A protein surface rich in carboxylates is awkward to bind, because charged groups give up their water reluctantly and offer little nonpolar area in return. The site on ribulose-phosphate 3-epimerase posed this problem: it was mostly helical, with acidic and other polar side chains interspersed among hydrophobic ones. The binder was a 67-residue minibinder.

Target sequence: MKDLVSASLLGCDLADLKNEIESIEKAGADWLHCDVMDGVFVNNISFGTPVLKCVKKAAGIPLDTHLMITDPIRYIDDYAELGSDMITFHLEAASDPQAVIDKIHAHGKSAGISIKPGTPVSAVKPYLESVDMVLVMTVEPGFGGQKFNPDTLEKISEIRYLLDSMGRPQVDIEVDGGINGQTVKLCREAGANVFVSGTYIFGVEDRKAAVKSLK

Starting binder sequence: RLMEVLRSMSPRERRRNRRSWRLLRRYKANPGDVDDEEAKAIARGARLALAARRDGLTDADVSEFFR

Folding the sequences together gives this model.
């Protein structure tokens, strides 16, 4: 299983989005991470469907859409039809997580399920048979500047252990929050293989070196 | 069952696991830069914590064993 970098567009200069996408793809990013926030599940608002249409138009790599919205089943059709390749929703936001997974799959898209730092692995365990990816939030979702939470290392390892014991080692484990050249080492050793990063890779002159440091 | 495994380890294996446990605890208390060997040791510590939890042991139980 290869290590992948998912470049978080919240970390780029959004006034220059097209050039930022082109630059980070040239630097070796594997996915574009699109954070969708509704101001209710998290205390911020971002990346509605009009903006994501622009992202899709400029993108030459897959879209990794992260839905931080209440009742995410309402928007699966929209984000799938817009061209998201991976659609991740929060366990804590869905009354019927399996129905959300099934709807994503009905569009022929990959389904991800996310948990917050405080959500136990036991809560996501019933869905590990169905998903293509688990996103372990290593900070609280919805705002930047937070430090990586090392208590989440045990969660990453537990999920990888469960997936392996179920005969599903191909399922991705993604981490998002405080990921840099130091914390990526910890997450990789714990069993993560998809690394979300924003300002760490966008906020430097040598973006290629920054992206390479996460692989 | 974890305690049985820990008690049966060679002195060298026990020192390695103690170091991994202590590095994990230290990192959680004061996160900082790590090298590749420290990252591996911390990950071993995280796997120890997971194994302890499966056996109904607390972090304090493991820390006392490695005291």

All structures and binding changes described here were computational predictions, and none was checked by measurement. Each mutant was made from, and compared with, the parent sequence, meaning the best design up to that point. Edits always refer to the binder.

## Mutant 1: p.Ala49Gly

Ala49, in binder helix 3, rested against target Glu154. Compared with the parent sequence, p.Ala49Gly came out equivalent in the prediction and was not kept. Glycine hardly reached Glu154, and binder Asp59 now lay near that like charge. The methyl group apparently contributed little.

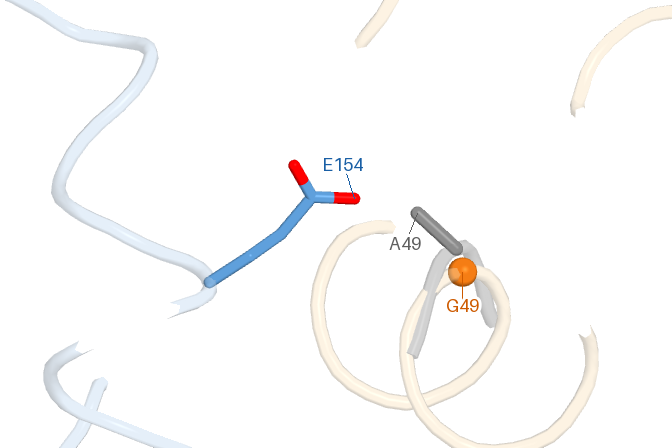
The p.Ala49Gly edit beside target Glu154, with the old side chain in gray, the new one in orange and target residues in blue. These views use one predicted model apiece and draw its polar contacts as dashes; the description keeps to bonds found in a majority of the models.

## Mutant 2: p.Ala43Tyr

Ala43, also in binder helix 3, touched target Glu189. The p.Ala43Tyr variant was predicted to be a far worse binder than the parent sequence. It could not be placed reliably on the target, so there were no new contacts to read. The ring may have needed more room than was available.

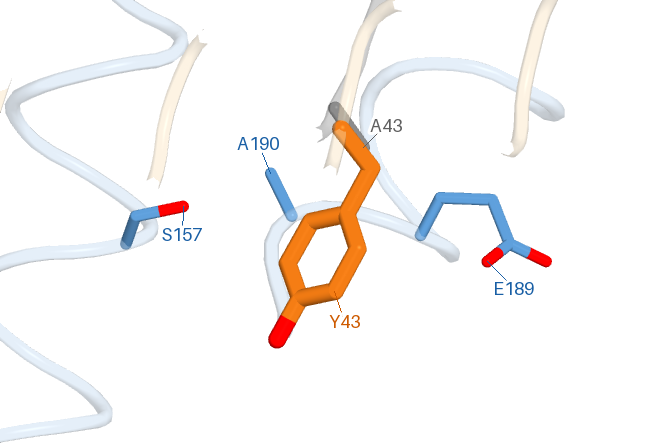
The p.Ala43Tyr edit with target Ser157, Glu189 and Ala190.

## Mutant 3: p.Ala39Trp and p.Arg54Phe

In binder helix 3, Ala39 lay against target Lys185, and Arg54 against target Tyr161. With p.Ala39Trp and p.Arg54Phe, the modelled association was strongly disfavored relative to the parent sequence. No dependable complex emerged. Crowding by tryptophan was plausible, but the effects of the two edits could not be separated.

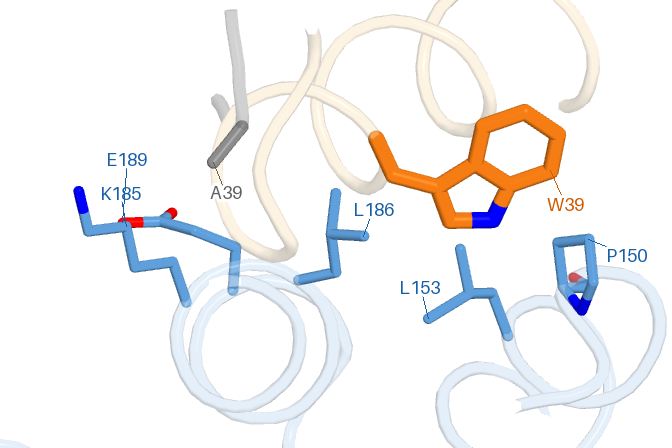
The p.Ala39Trp edit, laid onto the earlier design's pose, with target Pro150, Leu153, Lys185, Leu186 and Glu189.

## Mutant 4: p.Ile42Tyr and p.Arg54Leu

Ile42 in binder helix 3 made a hydrophobic contact with target Leu186, while Arg54 met target Tyr161. Predicted binding with p.Ile42Tyr and p.Arg54Leu worsened sharply, and the binder's placement became uncertain. Tyrosine may have fitted poorly against Leu186, although losing the arginine could also have mattered.

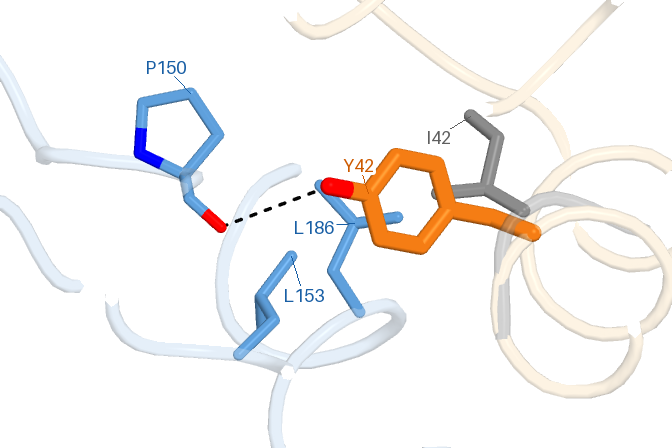
The p.Ile42Tyr edit with target Pro150, Leu153 and Leu186.

## Mutant 5: p.Asp35Thr

Asp35, in the binder loop before helix 3, only grazed target Lys185. Against the parent sequence, p.Asp35Thr was computed to be better, and it was carried forward. Threonine made just as little contact, but the backbone of neighboring binder Val34 gained a hydrogen bond to Lys185. The benefit was probably indirect, since a side chain can influence how a loop presents its backbone.

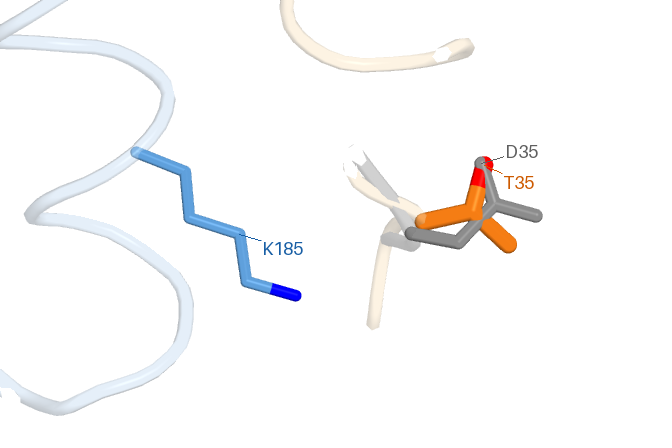
The p.Asp35Thr edit near target Lys185.

## Mutant 6: p.Lys28Arg

Lys28, in binder helix 2, leaned on target Pro150 and formed salt bridges with target Asp151 and Glu154. The p.Lys28Arg variant was a worse predicted binder than the parent sequence. Arginine kept all those contacts, and binder Arg53 even gained a salt bridge to target Glu158, so the contacts did not explain the decline.

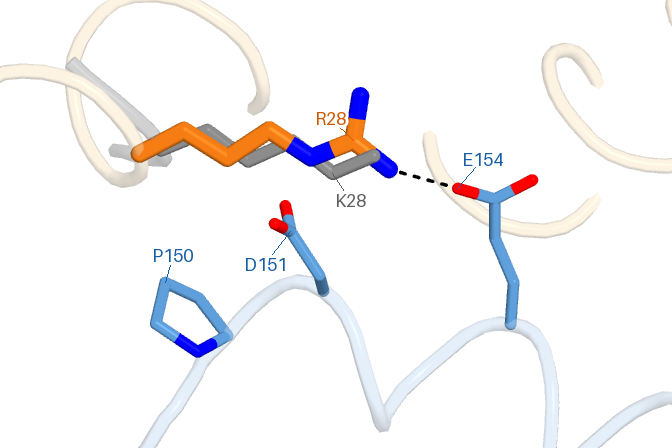
The p.Lys28Arg edit with target Pro150, Asp151 and Glu154.

## Mutant 7: p.Lys40Glu

Lys40, in binder helix 3, lay alongside target Glu189. For the binder carrying p.Lys40Glu, association was predicted to be less favorable than for the parent sequence. Glutamate kept that contact, and binder Ala39 now reached target Leu186. Putting a negative charge beside an acidic target residue was the likely cost.

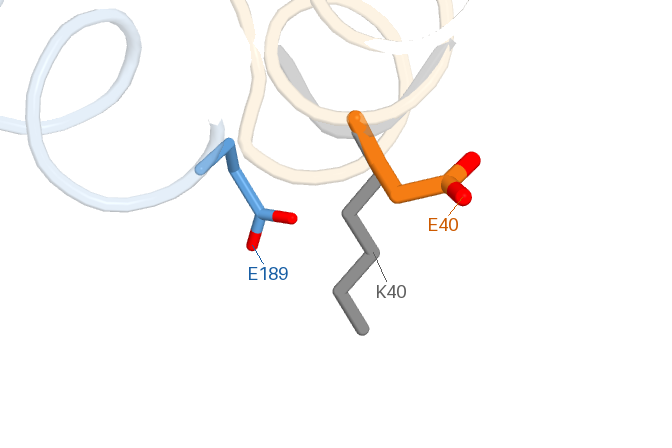
The p.Lys40Glu edit beside target Glu189.

## Mutant 8: p.Tyr27Phe

Tyr27, in binder helix 2, sat against target Pro150 and Leu186. Computed binding with p.Tyr27Phe worsened greatly. Phenylalanine touched both residues as before, differing only in the missing hydroxyl. That group may have served a polar role, but the contacts showed no hydrogen bond to the target that would account for the loss.

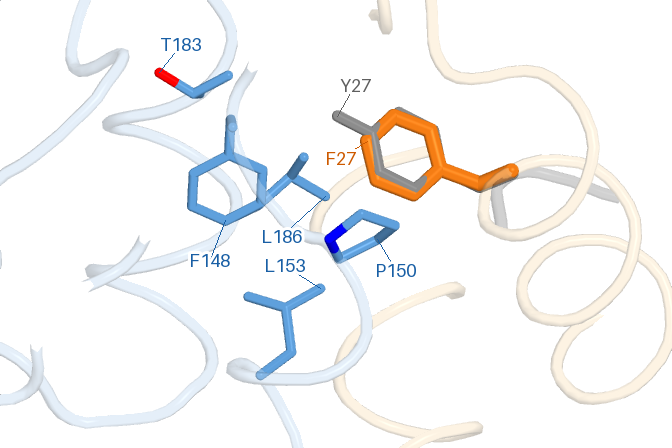
The p.Tyr27Phe edit with target Phe148, Pro150, Leu153, Thr183 and Leu186.

## Mutant 9: p.Lys40Arg

Binder Lys40, still resting on target Glu189, became arginine. Set beside the parent sequence, p.Lys40Arg was predicted to be about equal, and lysine stayed. Arginine preserved the contact. Together with the glutamate result, this suggested that charge mattered more here than the exact shape of the side chain.

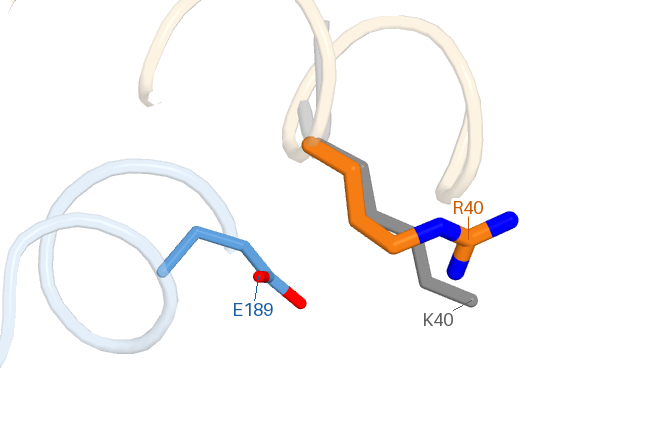
The p.Lys40Arg edit beside target Glu189.

## Mutant 10: p.Leu24Tyr and p.Ala49Gly

Leu24 in binder helix 2 scarcely reached target Glu154, which Ala49 touched from helix 3. The variant with p.Leu24Tyr and p.Ala49Gly was predicted to bind better than the parent sequence, and both edits were kept.

Tyr24 lay against Glu154 and hydrogen-bonded to it, while Gly49 made little contact. Binder Lys28 lost its salt bridge to Glu154, and binder Asp59 came near that carboxylate. Because the glycine edit alone had been neutral in an earlier parent, tyrosine was the likelier source of the gain. Its ring can cover a glutamate's methylene groups while its hydroxyl donates to the charged end.

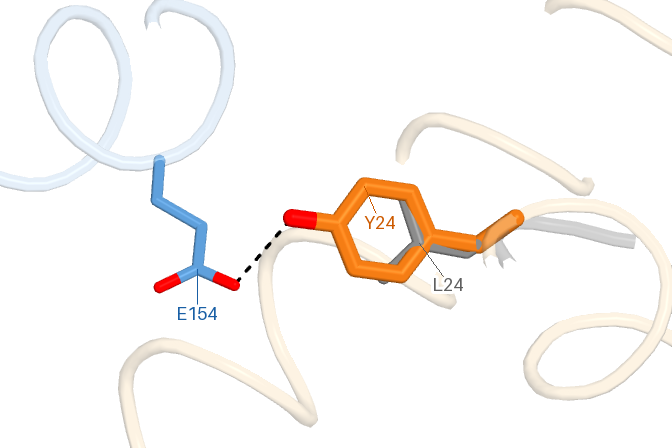
The p.Leu24Tyr edit beside target Glu154.

## Mutant 11: p.Lys28Arg and p.Arg54Glu

In the new parent sequence, binder Lys28 only brushed target Pro150 and Asp151, and binder Arg54 rested on target Tyr161. With p.Lys28Arg and p.Arg54Glu, modelled association was on par with the parent sequence, and neither edit was kept. Arg28 pressed against Pro150 and formed a salt bridge with Asp151, whereas Glu54 left Tyr161 and sat near the like charge of target Glu158. A gain and a penalty may have cancelled, though Arg28 alone had been unfavorable earlier.

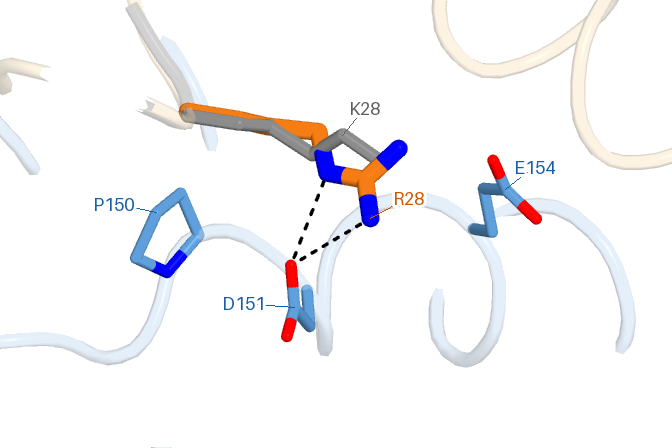
The p.Lys28Arg edit with target Pro150, Asp151 and Glu154.

## Mutant 12: p.Ala43Val

Binder Ala43 offered only a methyl group to target Glu189. Predicted binding with p.Ala43Val improved, and the edit joined the parent sequence. Valine touched target Leu186 and Ala190 as well as Glu189. Binder Ala39 also reached Leu186, while binder Arg54 lost its contact with target Tyr161. A compact branched side chain seemed to fill a space that alanine had left partly empty and tyrosine could not fit.

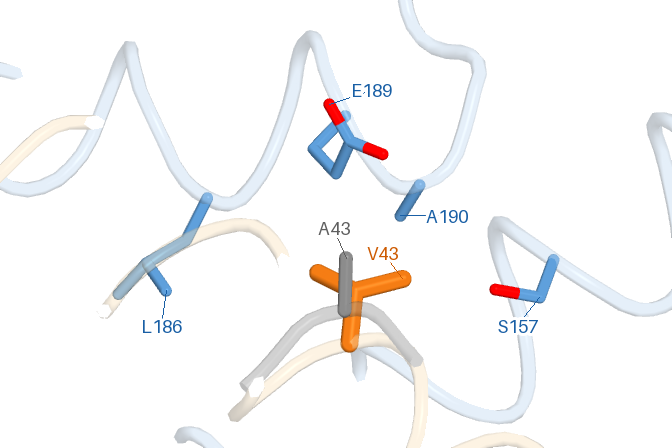
The p.Ala43Val edit with target Ser157, Leu186, Glu189 and Ala190.

## Mutant 13: p.Asp33Asn and p.Val43Ala

Asp33 in the binder loop touched target Gln182, and binder Val43 met target Leu186, Glu189 and Ala190. Relative to the parent sequence, p.Asp33Asn with p.Val43Ala was computed to be worse. Asn33 kept its contact, but Ala43 reached only Glu189. Binder Ala39 lost Leu186, although binder Leu50 picked up target Ser157. Undoing the valine edit probably explained the decline, leaving the effect of asparagine unresolved.

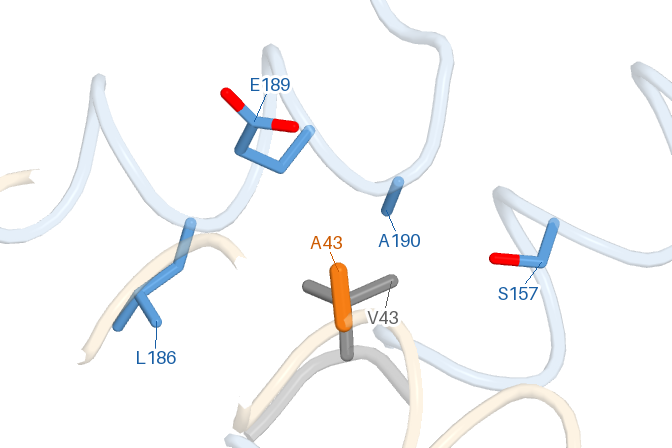
The p.Val43Ala edit with target Ser157, Leu186, Glu189 and Ala190.

## Mutant 14: p.Leu50Pro

Leu50, within binder helix 3, lay against target Glu158. The p.Leu50Pro variant was predicted to be a much poorer binder than the parent sequence, with no trustworthy bound arrangement. Proline lacks the amide hydrogen used in helical hydrogen bonding, so it probably distorted the helix as well as removing the leucine contact.

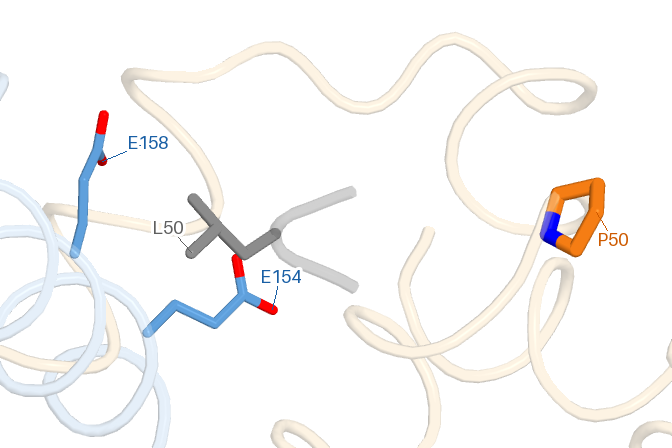
The p.Leu50Pro edit, laid onto the earlier design's pose, with target Glu154 and Glu158.

## Mutant 15: p.Thr35Arg

Thr35 in the binder loop made only glancing contact with target Lys185. For the binder carrying p.Thr35Arg, computed association was disfavored relative to the parent sequence. Arginine likewise hardly met Lys185. Binder Val34 gained contact with target Leu186 as binder Ala39 lost it, and binder Arg54 returned to target Tyr161. Since threonine had outdone both aspartate and arginine, a small neutral residue may have suited this loop.

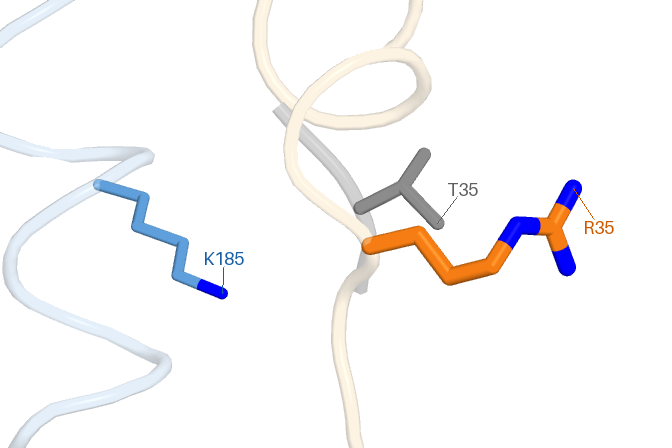
The p.Thr35Arg edit near target Lys185.

## Mutant 16: p.Val43Leu

Binder Val43, in contact with target Leu186, Glu189 and Ala190, was replaced by a residue one carbon larger. Predicted binding with p.Val43Leu worsened drastically, and no reliable placement was found. Leucine is also hydrophobic but branches farther from the backbone, so its extra reach probably exceeded the space.

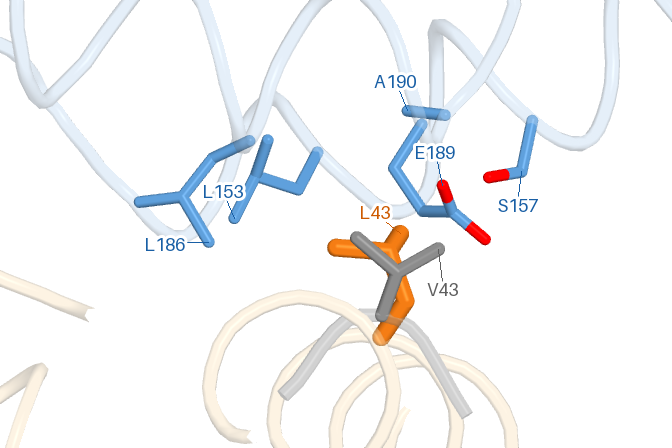
The p.Val43Leu edit with target Leu153, Ser157, Leu186, Glu189 and Ala190.

## Mutant 17: p.Val43Phe

The same binder valine, set against target Leu186, Glu189 and Ala190, became phenylalanine. Compared with the parent sequence, p.Val43Phe came out far worse in the prediction. The complex was too uncertain to interpret. As tyrosine and leucine had fared similarly, bulk was the likely common cause.

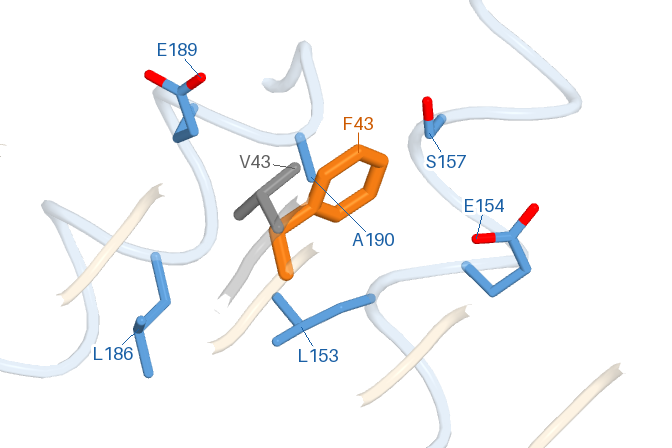
The p.Val43Phe edit with target Leu153, Glu154, Ser157, Leu186, Glu189 and Ala190.

## Mutant 18: p.Lys28Arg and p.Ile42Leu

In this parent sequence, binder Lys28 touched target Pro150 and formed a salt bridge with Asp151, while binder Ile42 met target Leu186. The variant with p.Lys28Arg and p.Ile42Leu was predicted to bind worse and was dropped. Both new residues kept those contacts, but binder Ala39 lost Leu186. Arginine had been unfavorable alone in an earlier parent, and leucine may have shifted nearby packing, so either could have contributed.

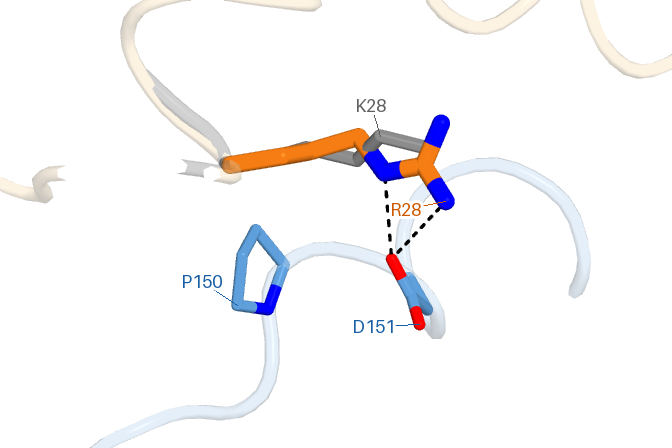
The p.Lys28Arg edit with target Pro150 and Asp151.

## What the predictions favored

The best design was mutant 12, which carried p.Leu24Tyr, p.Asp35Thr, p.Ala43Val and p.Ala49Gly. It was predicted to bind far better than the starting design, and its interface was modelled with confidence.

Final binder sequence: RLMEVLRSMSPRERRRNRRSWRLYRRYKANPGDVTDEEAKAIVRGARLGLAARRDGLTDADVSEFFR

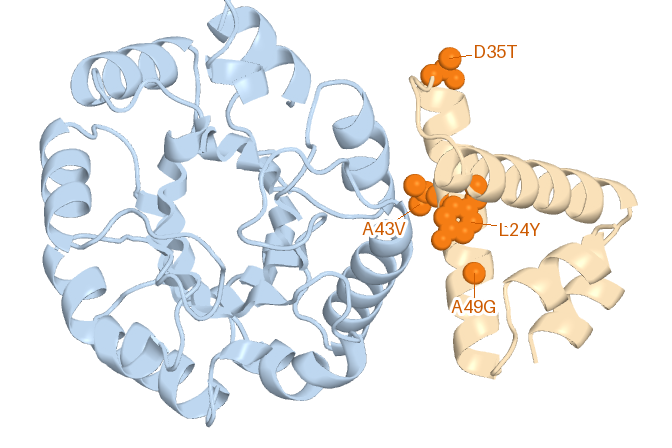
The whole final complex, with the target in pale blue, the binder in pale orange and side chains that differ from the start as orange spheres.

The predictions favored a closely fitted nonpolar center, with binder Tyr27, Ala39, Ile42 and Val43 gathered around target Leu186. Position 43 did best with valine, apparently because alanine was too small and the other residues tried were too large. Position 27 preferred tyrosine to phenylalanine by a wide margin. Positions 39 and 42 changed only alongside other edits, so their preferences remained less certain.

Around that center, the favored binder met the target's acids with hydrogen-bond donors and positive charges. Binder Tyr24 and Arg53 engaged target Glu154, Lys28 paired with target Asp151, and either lysine or arginine served at position 40 beside target Glu189. Binder Arg47 hydrogen-bonded to the backbone of that glutamate, and Leu50 rested on target Glu158. In the loop, small, neutral Thr35 accompanied hydrogen bonds from the Val34 backbone to target Gln182 and Lys185, while binder Asp36 formed a salt bridge with that lysine.

The predictions argued against leucine or an aromatic ring at binder position 43, loss of the Tyr27 hydroxyl, an acid at 40, arginine at 35 and proline within helix 3. Even the conservative change to arginine at 28 never appeared in an improved mutant, so lysine remained the favored partner for target Asp151.